Mutational study of a minibinder against a helix-turn-helix transcriptional regulator

The starting design was a 63-residue minibinder that laid two helices against a largely helical site on a helix-turn-helix transcriptional regulator from a Deltaproteobacteria bacterium. All structures and binding outcomes described here were computed, not measured.

Target sequence: MEPKDFVRAVAGRLRALRDATGLSQRQLAERAGMQICEISRIETLARSPTLHTLSRLAAGLGLRLEDMLNTDEDPKLTVLLGRLRRATPEQQHQALQRVLAEVNRAK

Starting design: SSSDREEIVNILETLLKALFKKYLEEIFEGMEAEDEEALEKAEAKLERLVKAAEDPVEEPEEQ

Structure prediction before any mutation:
Amino acid sequence: MEPKDFVRAVAGRLRALRDATGLSQRQLAERAGMQICEISRIETLARSPTLHTLSRLAAGLGLRLEDMLNTDEDPKLTVLLGRLRRATPEQQHQALQRVLAEVNRAK
Amino acid sequence: SSSDREEIVNILETLLKALFKKYLEEIFEGMEAEDEEALEKAEAKLERLVKAAEDPVEEPEEQ
């Protein structure tokens, strides 16, 4: 795979993850400590981000760098898993119980 | 302790990844077959799965 193709995939994933979290470019910029124009340039392929920049963006989305780079995973699933990882133990247990109940209903 | 918490999170991630993939495949299959009933059922399953996994915002005790 050419580097240009991967950069395009990551730019698309950044936008999809930001949309799935419900954040504007401005809100993400504030969380990541970046200028809004930097995010716009990355999303429109006007700038290739460094790994450091991607790590800051991932943290701003509440995700890990590997979540940002996993371009084959559905963005909504990625965001959901990130929220679950950050949840309290009580919330995680409750989520497990609700998911197990849903599995039993979906027969 | 922290090992037990990691197990719960791992189980959740494994289940969600498997079910998300399964329901997305059912959605795709319903679209390809032009089977509106199957598509609606698969979309409802995915929506319920996402809702089940999301924690409701729990307000403070003063609520």

The binder's first helix presented Leu12, Leu15, Leu16 and Leu19 to a nonpolar target surface that included Leu80, Leu81, Leu96, Val99 and Val103. Salt bridges joined binder Glu13 to target Arg85 and, from the second helix, binder Arg48 and Glu54 to target Glu102 and Arg83, respectively. Each round made one mutation in the working design, meaning the best design up to that point.

1. L12P placed proline in the first helix, where Leu12 had rested against target Gln92, Ala95, Leu96 and Val99. The predicted interface became far weaker. The variant could not be placed on the target with confidence, probably because proline both removed a well-enclosed side chain and broke the helix's backbone hydrogen bonding.

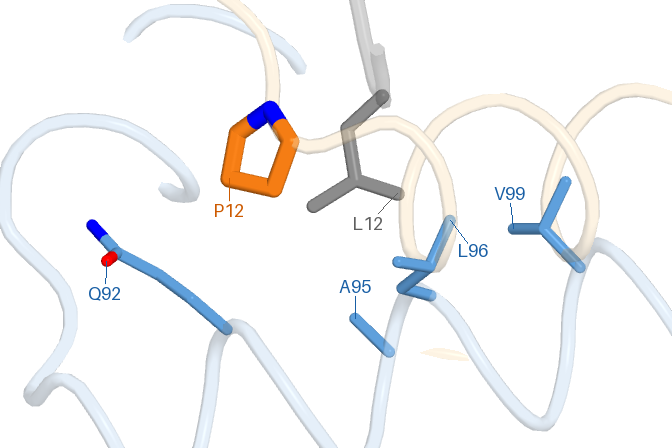
L12P overlaid on the earlier pose, with the old side chain in gray, the new one in orange, and target Gln92, Ala95, Leu96 and Val99 in blue. Each close-up shows one of several predicted models, with close polar atoms joined by dashes; some don't hold up in repeat predictions, and the text doesn't count them.

2. E13P replaced the neighboring glutamate, which touched target Leu81 and paired with Arg85. The variant's modelled grip was far looser than before. No reliable binding arrangement emerged, and either the lost salt bridge or a distorted helix could have been responsible.

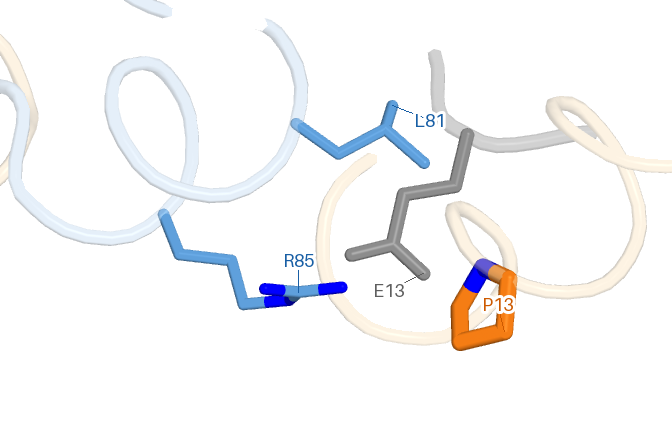
E13P overlaid on the earlier pose, with target Leu81 and Arg85.

3. L12Q exchanged the leucine facing target Gln92, Ala95, Leu96 and Val99 for glutamine. Compared with the working design, it was predicted to bind far worse. Its position on the target was uncertain. Because glutamine is comfortable in helices, the result suggested that position 12 needed a nonpolar side chain as well as an intact backbone.

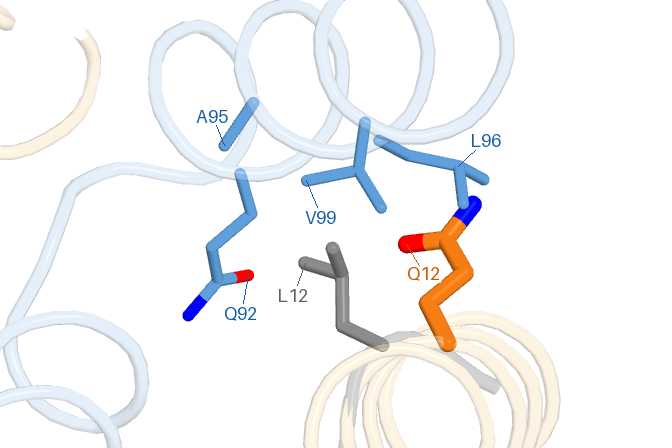
L12Q overlaid on the earlier pose, with target Gln92, Ala95, Leu96 and Val99.

4. E13W put tryptophan in place of the glutamate that met target Leu81 and Arg85. The variant lost heavily on predicted affinity. It yielded no dependable complex, plausibly because the bulky, neutral ring could not replace the charge pairing with the arginine.

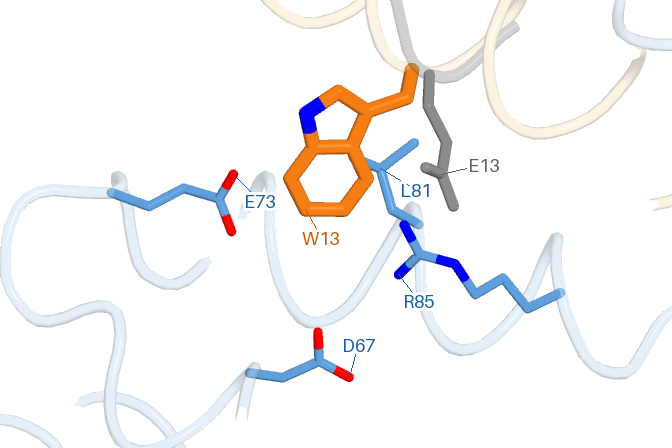
E13W with target Asp67, Glu73, Leu81 and Arg85.

5. L16E introduced glutamate where Leu16, in the first helix, had contacted target Leu80, Leu81 and Val99. In computed binding, this was a large regression from the working design. No trustworthy placement was found. The likely cause was the cost of stripping water from a carboxylate to set it among nonpolar side chains.

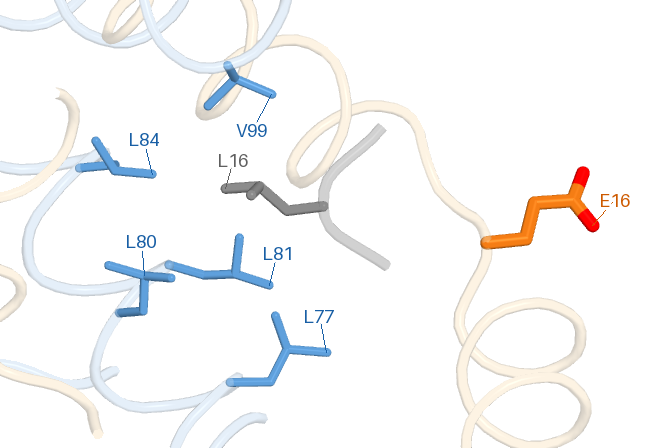
L16E overlaid on the earlier pose, with target Leu77, Leu80, Leu81, Leu84 and Val99.

6. A52R altered the second helix, where Ala52 lay against target Arg98 and Val99 and made a backbone hydrogen bond to Arg98. The variant was predicted to be a weaker binder. Arg52 kept the Arg98 contacts and formed a salt bridge with target Glu102, but it lost Val99 and came close to target Arg105. Among other shifts, binder Tyr23 gained a hydrogen bond to Glu102, while binder Arg48 stopped packing against it. Repulsion from Arg105 and crowding may have outweighed the gains.

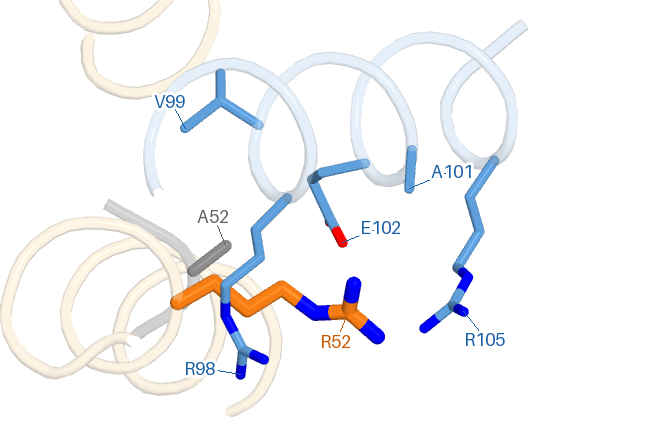
A52R with target Arg98, Val99, Ala101, Glu102 and Arg105.

7. V57I added a methylene group to a second-helix valine that had no lasting contact with the target. Under this mutation, the predicted interface became stronger, and the variant became the working design. Ile57 reached target Arg83 and Leu84. Its neighbor Pro56 gained a backbone hydrogen bond to target Gln91 and settled against Gln94 and Ala95, although binder Ala52 lost touch with target Val99. The longer side chain probably closed a gap and helped seat this end of the helix.

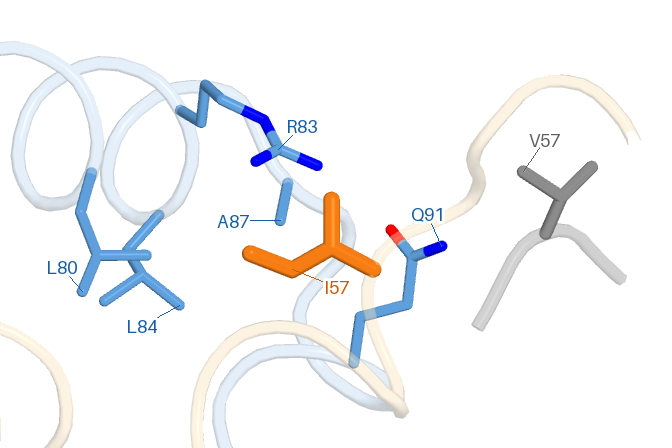
V57I, with the earlier binder overlaid on the new pose, beside target Leu80, Arg83, Leu84, Ala87 and Gln91.

8. L15N substituted asparagine for the first-helix leucine that touched target Val99 and Leu100. The modelled grip was tighter than before, and L15N was carried forward with V57I. Asn15 lay against target Val103. Binder Leu19 and Leu49 both gained contact with target Glu102, and Leu49 left Val99. A smaller, polar residue may have let the helices settle more favorably, though the contacts alone did not explain the gain.

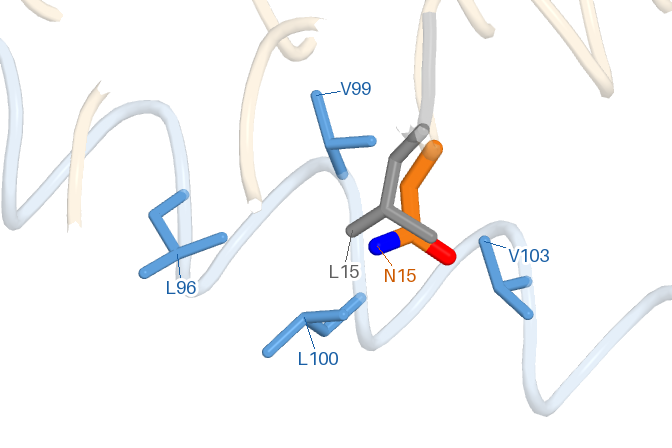
L15N with target Leu96, Val99, Leu100 and Val103.

9. E59S removed a negative charge from the binder's C-terminal loop, where Glu59 made no persistent target contact. The variant was predicted to bind about as well as the working design and was not adopted. Ser59 likewise found no stable partner, which suggested that this side chain contributed little to the interface.

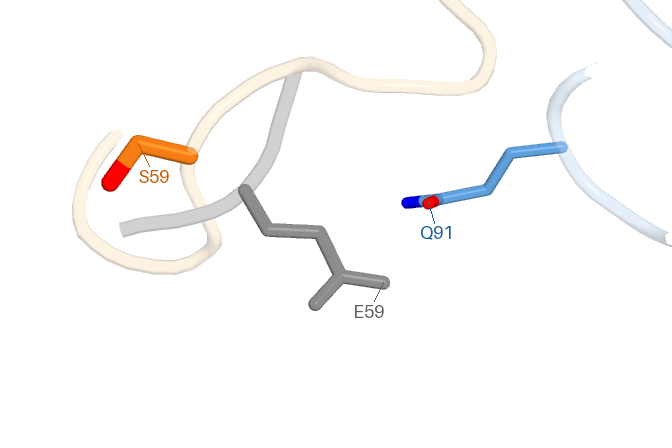
E59S with target Gln91.

10. A52P put proline in place of the second-helix alanine, which now rested only on target Arg98. The variant lost by a wide margin on predicted affinity. It could not be positioned reliably, presumably because proline disturbed the helix leading into binder Pro56 and Ile57.

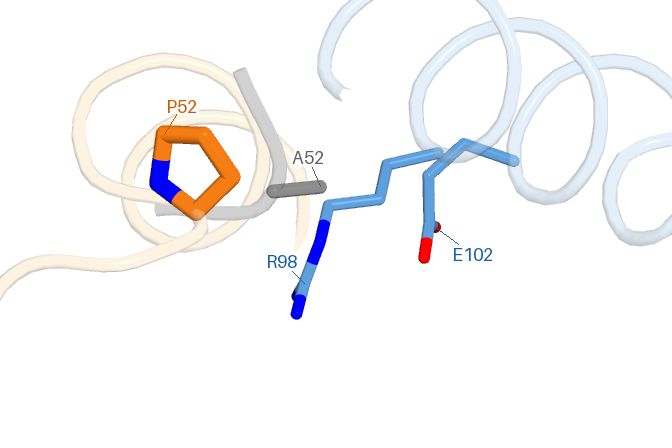
A52P overlaid on the earlier pose, with target Arg98 and Glu102.

11. L49I swapped the second-helix leucine lying against target Glu102 for its isomer. Computed binding showed a regression from the working design. Ile49 only grazed Glu102, and binder Leu12 lost a contact with target Leu84. Binder Lys22 gained a hydrogen bond to the backbone of target Ala106, and binder Ile57 reached target Ala87, but these evidently did not compensate. Branching closer to the backbone may have changed how the helices fitted together.

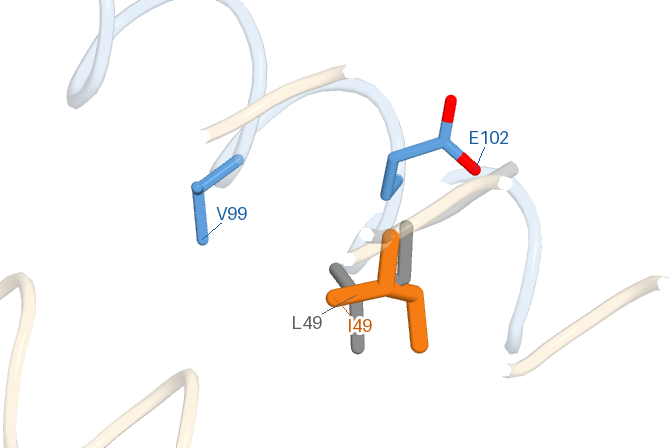
L49I with target Val99 and Glu102.

12. L16R placed arginine where leucine sat among target Leu80, Leu81 and Val99. The variant was expected to be a far weaker binder. Its binding mode was unresolved. Taken with L16E, this implied that the nonpolar patch accommodated neither sign of charge.

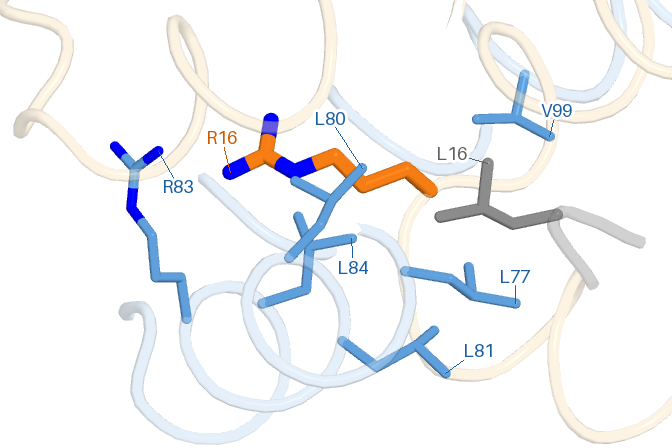
L16R overlaid on the earlier pose, with target Leu77, Leu80, Leu81, Arg83, Leu84 and Val99.

13. E13Q converted the glutamate that touched target Leu81 and paired with Arg85 into its amide. The predicted interface became far weaker. Gln13 still lay against Leu81, but the salt bridge was gone. Since size and shape hardly changed, this was the clearest sign that the negative charge mattered, a reading that also fitted E13P and E13W.

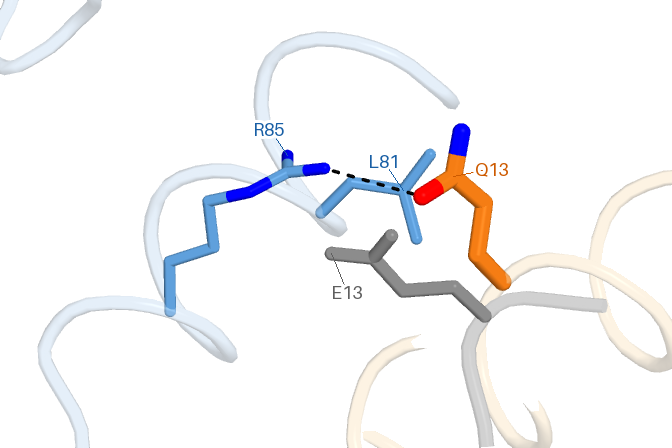
E13Q with target Leu81 and Arg85.

14. E59D shortened the loop glutamate, which had no regular partner on the target, while keeping its charge. The modelled grip was neither appreciably tighter nor looser, and the working design was retained. Asp59 also held no steady contact, consistent with a position outside the interface.

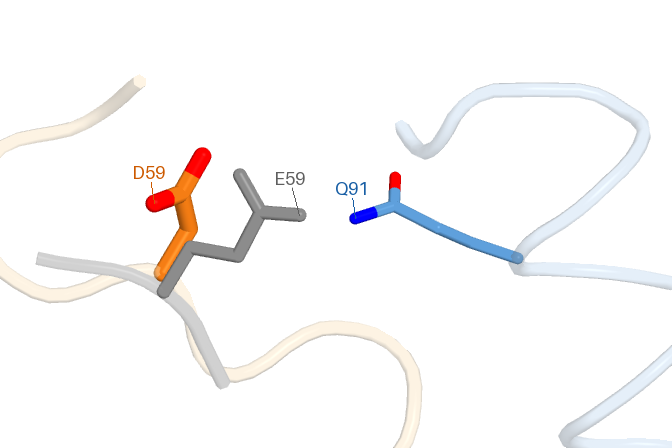
E59D with target Gln91.

15. L19G removed the first-helix side chain that contacted target Glu102 and Val103. The variant was predicted to bind far worse than the working design. No convincing complex was obtained. Glycine probably both left a gap at the interface and made the helix less stable.

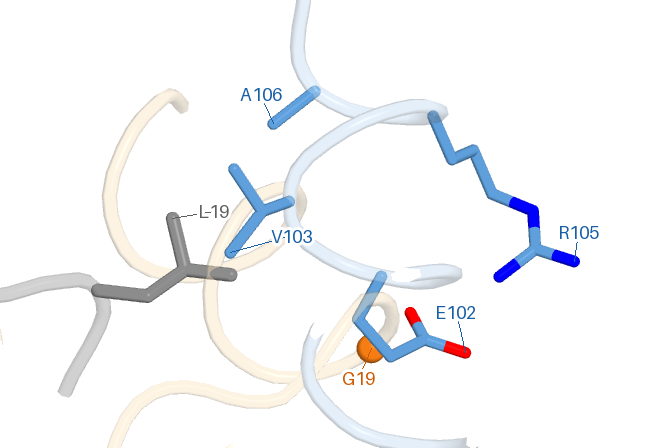
L19G overlaid on the earlier pose, with target Glu102, Val103, Arg105 and Ala106.

16. N15S replaced the asparagine beside target Val103 with serine. The variant roughly tied on predicted affinity, so Asn15 stayed. Ser15 merely brushed target Val99, Leu100 and Val103, suggesting that close packing was dispensable here and that either small polar residue could serve.

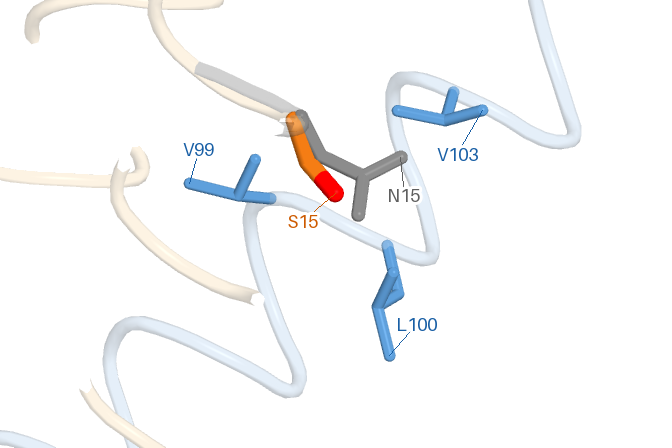
N15S with target Val99, Leu100 and Val103.

The best design overall was L15N/V57I, which had a confidently modelled interface and was predicted to bind far better than the starting design.

Final design: SSSDREEIVNILETNLKALFKKYLEEIFEGMEAEDEEALEKAEAKLERLVKAAEDPIEEPEEQ

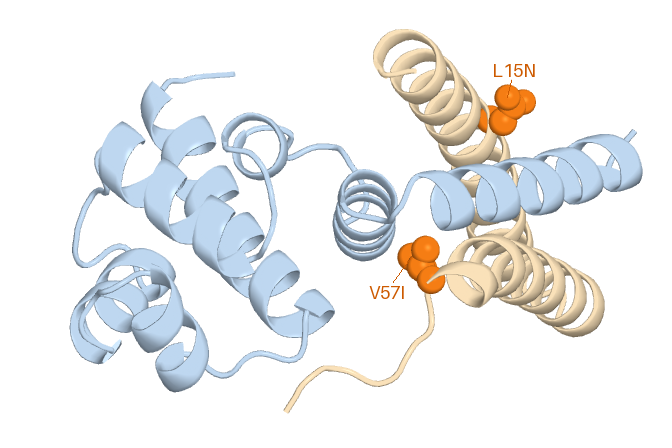
The whole final complex, with the target in pale blue, the binder in pale orange and the L15N/V57I side chains as orange spheres.

The predictions favored a binder whose first helix covered the target's nonpolar surface with leucines: Leu12 against target Leu84, Ala95, Leu96 and Val99, Leu16 against target Leu80, Leu81 and Val99, and Leu19 against target Glu102 and Val103. They also favored a negative charge at binder position 13, opposite target Arg85, and a small polar residue over leucine at position 15. On the second helix, the preferred residues were leucine at 49, a compact alanine at 52 and an isoleucine at 57 long enough to reach target Arg83 and Leu84. Loop position 59 was indifferent to the substitutions tried. The predictions disfavored proline at binder positions 12, 13 and 52, glycine at 19, a polar side chain at 12, either charge at 16, a neutral residue at 13, isoleucine at 49, and an arginine at 52 near target Arg105.